# A two-helix minibinder against a PhnB-like protein

Our target is a PhnB-like domain-containing protein, with this sequence: MTLAKNTVCIWYDRDAEEAARFYSTVFPDTELKAVHRAPSDYPAGKAGDVLTVDFTVAGIPCIGLNGGPAFKHSEAFSFQIATEDQEETDRYWNAIVGNGGQESACGWCKDKWGINWQITPSTLTEAMAAGGEEAKRAFEAMMEMGKIDVARIDAARRG

The binder, 65 residues long, starts as: YRIRDPRKAQILLGVMMSLGRPAMLEIKALRESGKYSPEEVARIKEQKRQALLVVLEEGVKALSQ

Predicted structure:
Amino acid sequence: MTLAKNTVCIWYDRDAEEAARFYSTVFPDTELKAVHRAPSDYPAGKAGDVLTVDFTVAGIPCIGLNGGPAFKHSEAFSFQIATEDQEETDRYWNAIVGNGGQESACGWCKDKWGINWQITPSTLTEAMAAGGEEAKRAFEAMMEMGKIDVARIDAARRG
Amino acid sequence: YRIRDPRKAQILLGVMMSLGRPAMLEIKALRESGKYSPEEVARIKEQKRQALLVVLEEGVKALSQ
């Protein structure tokens, strides 16, 4: 069996399986692949408890590790998820924030387990590529937002 | 200047979002502290906005090659 060269290992207190299943209801190319149980007692749990899960997030291979309460997540790591339009943006944002998460600014939000997400509609990427006043106006509009409002970005791009 | 490579544009967007968020959270905290007048908060916000716009402008220029 050939393993992926690069896999993101994500620390959870005890809810890695729940988190992976949640992500699979939200994002494309995201699925729970395997659940691995502890063969013996360990510091954060007991034999038979879910120890790790294998899953994908938008095609990126991940391992969720139920490592206990020792570590907390921060903005130092985030997933940046591209979206095509407002409907897709709303779907991802509302799922994260509405299921134990927390909104933030400039397209950032945080999920129930503390993982950070950036929900980034393609109109923002296009604005950055355009440069000049279009990019500046789009950025200024974004700074006033939490969840990105595509129509307001598009209007800002036009001037 | 325009950025021709979509990957580079996506990277610049990520940088700008990462800088914008803490700037706006700081402004929110200043407002809620009660220690600053609305005029003072607006001035600080404008200073941050201008600094971020410089980063954006230079980023587009640098990545437009």

The site spans a helical stretch of the target, from Leu124 to Glu144, and neighbouring strands that carry Ser104, Trp108 and Thr120. The binder meets it with an N-terminal loop and two helices.

Nothing here comes from the bench: structures and effects on binding alike are model predictions. Each variant changes the binder and is compared with the best design so far, which we call the reference.

## Along the two helices

We begin with Arg21Gln and Arg49Lys. Arg21, in helix 1, forms a salt bridge with the target's Glu75 and a hydrogen bond with Ser104, while Arg49, in helix 2, pairs with its Glu140. The variant is predicted to improve binding and becomes the reference. Gln21 keeps the hydrogen bond and rests against Ala105 and Trp108, and Lys49 lies along Glu140 and Met143. Both salt bridges go, but so does a like-charge approach to the target's Lys110. This variant cannot tell us which change helps.

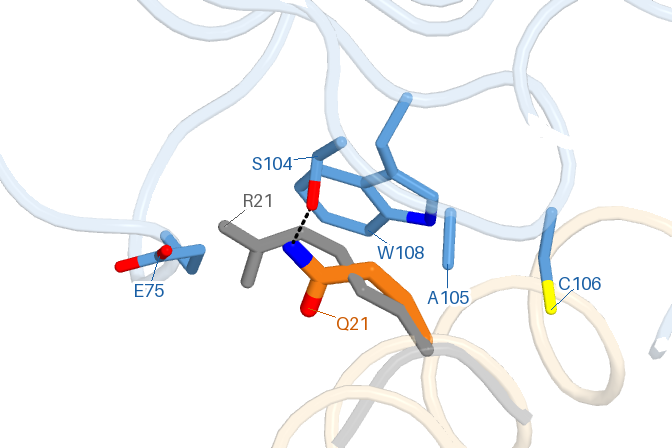
Arg21Gln near Glu75, Ser104 and Trp108, with the old side chain gray, the new one orange and target residues blue. Dashes in these pictures mark polar contacts in a single prediction; a bond that most other predictions lack is treated as absent in the text.

Next come Ala9Ile and Gly14Ser, both in helix 1. Ala9 sits against the target's Ala129, and Gly14 only grazes its Gln80 and Gln118. The pair is predicted to impair binding severely, and no reliable bound structure emerges. Both changes add bulk, so crowding is plausible at either place.

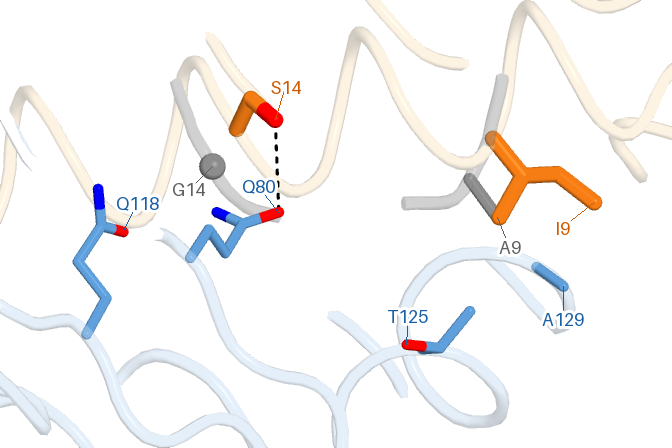
Ala9Ile and Gly14Ser with the target's Gln80, Gln118, Thr125 and Ala129.

## The N-terminal loop and the start of helix 1

Tyr1His alters the first residue, which brushes the target's Ala130, Gly131 and Gly132. The score is essentially unchanged, so the reference stays. Histidine makes the same faint contacts, suggesting that little depends on this ring.

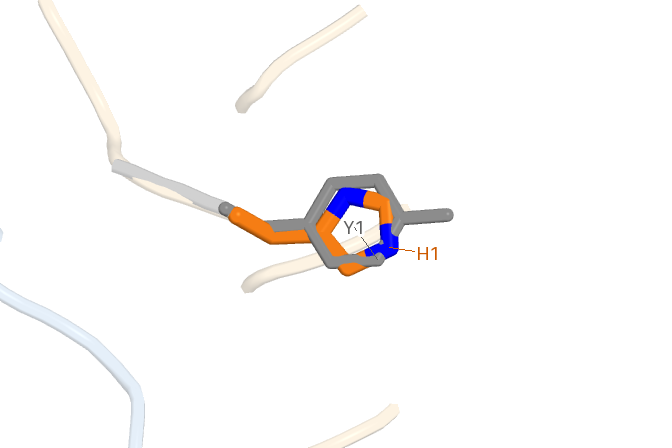
Tyr1His, with no target residue close enough to draw.

Now take Ala9Val, at the contact with the target's Ala129, together with Glu57Gln, which alters the helix 2 residue paired with its Lys136. This variant badly underperforms in silico, and the model cannot place it with confidence. A branched side chain may not fit at position 9, though neutralizing Glu57 could also contribute.

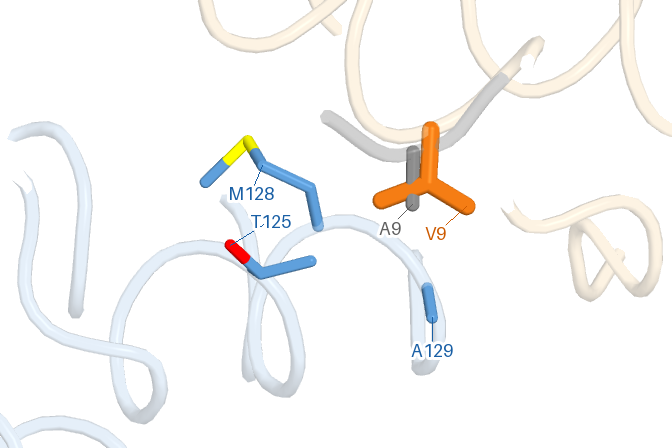
Ala9Val beside the target's Thr125, Met128 and Ala129.

Gln10Tyr replaces a helix 1 residue that hardly reaches the target's Gln80 and Thr125. Predicted binding holds level, and we keep glutamine. Yet tyrosine packs against both and against Ala82, and hydrogen-bonds to the backbone of Gln80 and Ala82. Perhaps the cost of stripping water from these polar groups cancels the gain.

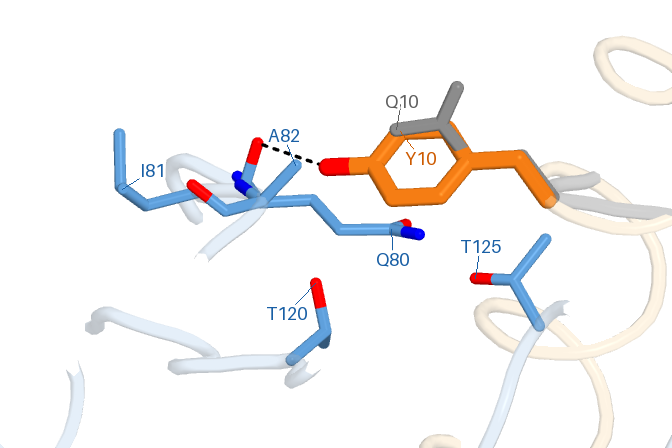
Gln10Tyr with the target's Gln80, Ala82 and Thr125.

With Leu12Phe, we change a residue that just skims the target's Met128. The result is inferior by the score. The ring gets no better hold on Met128, and although the binder's Arg2 gains contact with Ala130, its Glu57 stops packing against Lys136. The extra bulk may shift how the binder sits.

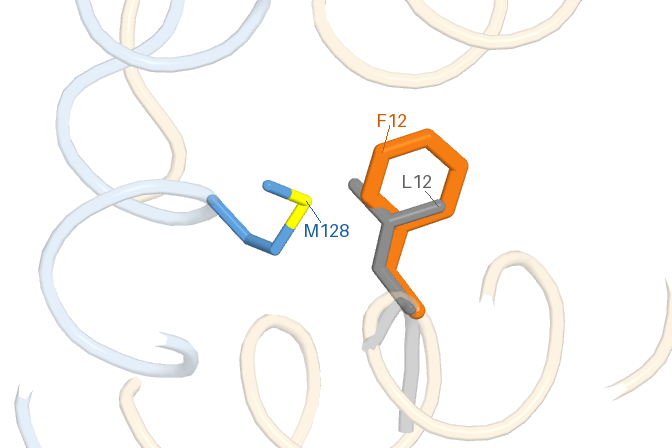
Leu12Phe next to the target's Met128.

## Helix 2 and its partner helix

Leu25Phe arrives with Lys49Glu. Leu25 lies at the fringe, near the target's Glu75 and Ser104, while Lys49 contacts its Glu140 and Met143. The variant is predicted to bind far more weakly, with no trustworthy structure to inspect. A glutamate beside the target's Glu140 and Glu144 should be repelled, which makes it the likelier cause, but the phenylalanine is not cleared.

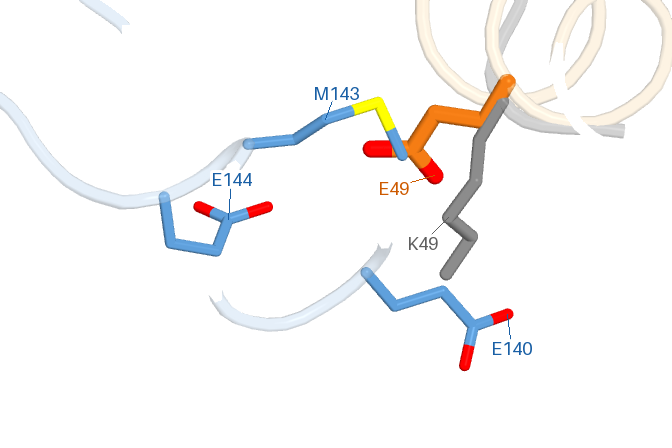
Lys49Glu with the target's Glu140, Met143 and Glu144.

Leu53Met concerns a helix 2 residue nestled against the target's Lys136, Phe139 and Glu140. It is predicted to weaken binding. Methionine keeps those partners, but the binder's Leu52 loses contact with Met143. Leucine's more compact, less flexible shape probably supports the local packing better.

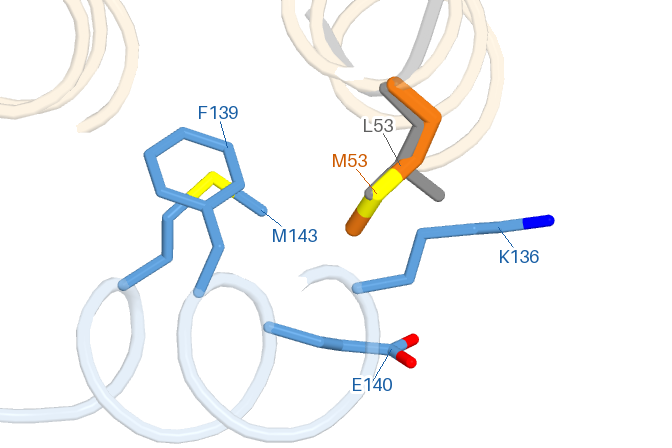
Leu53Met among the target's Lys136, Phe139, Glu140 and Met143.

We then combine Leu12Trp and Leu25Tyr, where the leucines lightly touch the target's Met128 and its Glu75 and Ser104, respectively. The combination underperforms in silico. Trp12 does pack against Met128, and Tyr25 merely brushes Ser104, but the binder's Ala9 loses its packing on Ala129 and its Glu57 that on Lys136. This echoes phenylalanine at position 12 and hints that large rings there disturb the fit, although Tyr25 may share the cost.

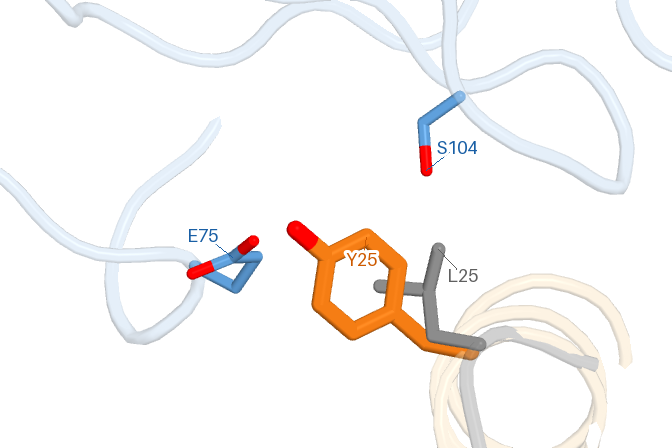
Leu25Tyr near the target's Glu75 and Ser104.

Leu13Val and Leu56Phe involve both helices. Leu13 contacts the target's Leu124, Thr125 and Met128, and Leu56 its Met128, Ala135, Lys136 and Phe139. Binding is predicted to be greatly impaired, and the binder finds no convincing placement. Valine may leave a gap and favors helices less, while phenylalanine may overfill its space. We cannot separate the two.

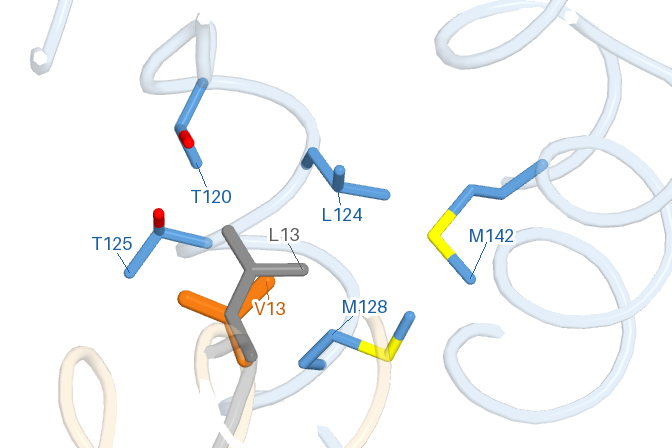
Leu13Val with the target's Thr120, Leu124, Thr125, Met128 and Met142.

## The N-terminus and the far end of helix 1

Arg2Asn changes a loop residue in glancing contact with the target's Ala129 and Ala130. It scores about the same, and arginine stays. Asparagine settles against Ala130, evidently too minor a contact to matter.

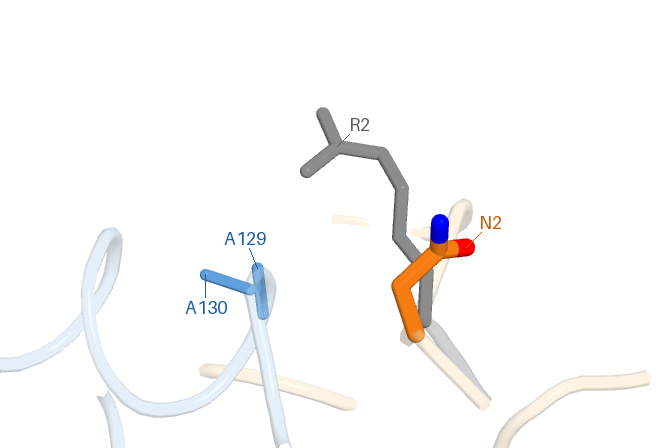
Arg2Asn beside the target's Ala129 and Ala130.

Tyr1His returns, now with Pro22Arg. Tyr1 skims the target around Gly131, and Pro22, in helix 1, has no lasting contact with it. This variant is predicted to bind much more tightly and becomes the reference. His1 remains peripheral and Arg22 makes no steady contact, though the binder's Leu12 now packs against Met128. Since Tyr1His alone was neutral, the gain probably comes from position 22. The contacts explain little, but proline cannot donate a backbone hydrogen bond, so replacing it may steady the helix.

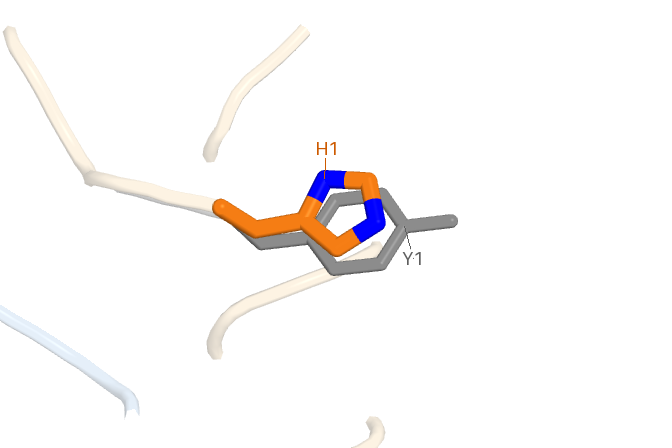
Tyr1His, shown without target residues because none lies close enough.

## The contact face of helix 1

Consider Leu13His, at the leucine lying against the target's Leu124, Thr125 and Met128. It is far inferior by the score. Histidine hydrogen-bonds to Thr125 and reaches Thr120, but both it and the binder's Leu12 lose their packing on Met128. A polar ring seems a poor substitute in this largely hydrophobic patch.

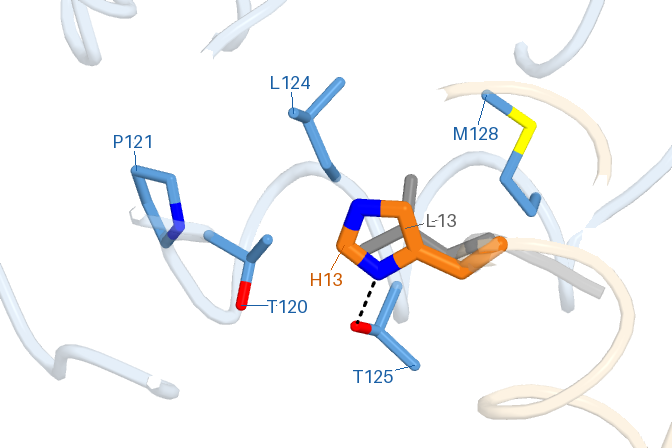
Leu13His among the target's Thr120, Leu124, Thr125 and Met128.

Met16Leu alters a residue resting on the target's Phe139. The change is predicted to strengthen binding, and we carry it into the reference. Leucine keeps that contact, while the binder's Ser18 gains packing on Trp108 and its Leu12 loses it on Met128. Leucine may present a similar hydrophobic surface with less flexibility to give up.

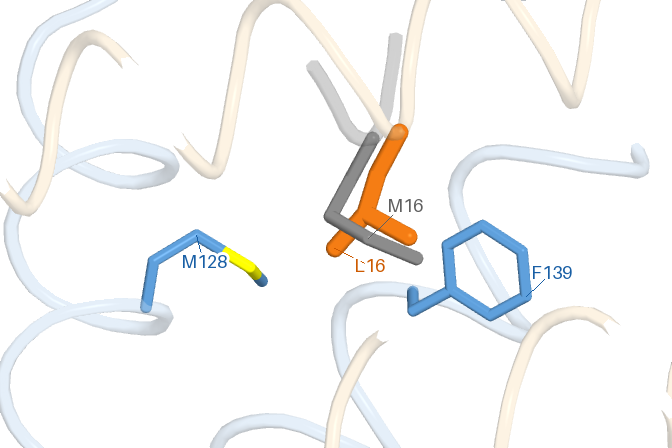
Met16Leu with the target's Met128 and Phe139.

Then we pair Ala9Leu with Gln21Arg. Ala9 faces the target's Ala129, and Gln21 contacts its Ser104, Ala105 and Trp108. Predicted binding is much weaker. Arg21 recovers the salt bridge to Glu75 and Leu9 reaches Thr125, but the binder's Ile3 no longer packs on Ala129. The larger residue at position 9 may be displacing the loop.

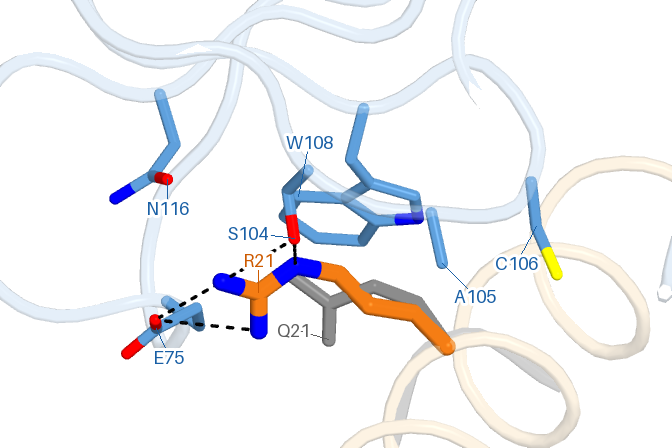
Gln21Arg with the target's Glu75, Ser104, Trp108 and Asn116.

Gln21Arg by itself replaces the same glutamine, hydrogen-bonded to the target's Ser104. It makes no clear difference in silico, so Gln21 stays. The Glu75 salt bridge returns, while the binder's Ser18 and Glu57 lose packing on Trp108 and Lys136. This points to Leu9 as the problem in the previous variant. It also hints that Lys49 drove the earliest gain, though the surrounding sequence has since changed.

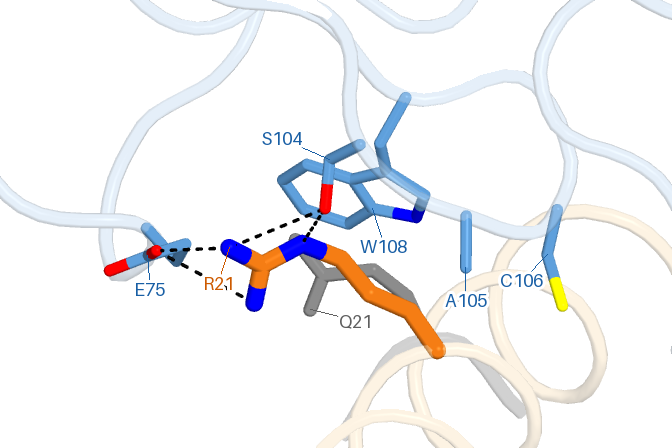
Gln21Arg near the target's Glu75, Ser104, Ala105 and Trp108.

Ala9Asn puts an amide in place of the methyl group facing the target's Ala129. It is predicted to weaken binding sharply. Asparagine hydrogen-bonds to the backbone of Thr125, but the binder's Leu13 loses contact with Met128. Every larger residue tried here, polar or not, belongs to a much poorer variant, which suggests a shortage of room.

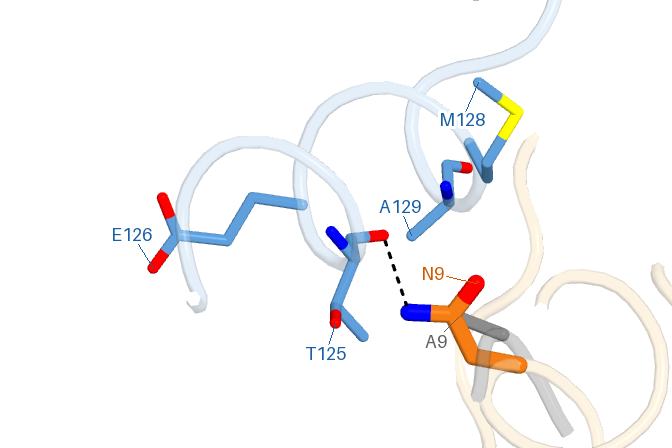
Ala9Asn beside the target's Thr125, Met128 and Ala129.

## The interface as a whole

The best design carries Tyr1His, Met16Leu, Arg21Gln, Pro22Arg and Arg49Lys. It far outperforms the start in silico, and its interface is modelled with confidence.

Its sequence is: HRIRDPRKAQILLGVLMSLGQRAMLEIKALRESGKYSPEEVARIKEQKKQALLVVLEEGVKALSQ

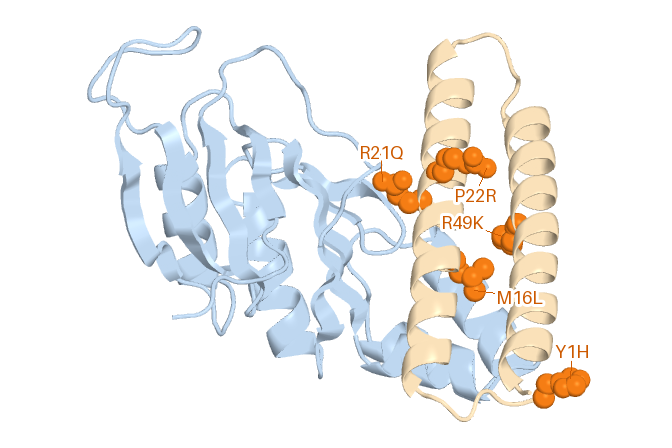
The final complex, with the target pale blue, the binder pale orange and side chains that differ from the start as orange spheres.

So what does this target want? The predictions favor a snug hydrophobic face. On the binder, that means a small alanine at position 9 against the target's Ala129, and leucines at 13, 16 and 53 against the surface around Met128 and Phe139. Met17, Leu52 and Leu56 complete that face, and Ile3 hydrogen-bonds backbone to backbone with Ala129, though none is varied alone.

Around the edge, the favored design puts Lys49 near the target's Glu140 and Glu144, and Glu57 opposite its Lys136. Position 21 accepts glutamine or arginine, both bonding to Ser104, and positions 1, 2 and 10 tolerate the changes tried.

The predictions argue against bulk at 9, large rings at 12, histidine at 13 and methionine at 53, and probably against an acid at 49 or proline at 22. They favor an intact helix and undisturbed packing over an extra hydrogen bond.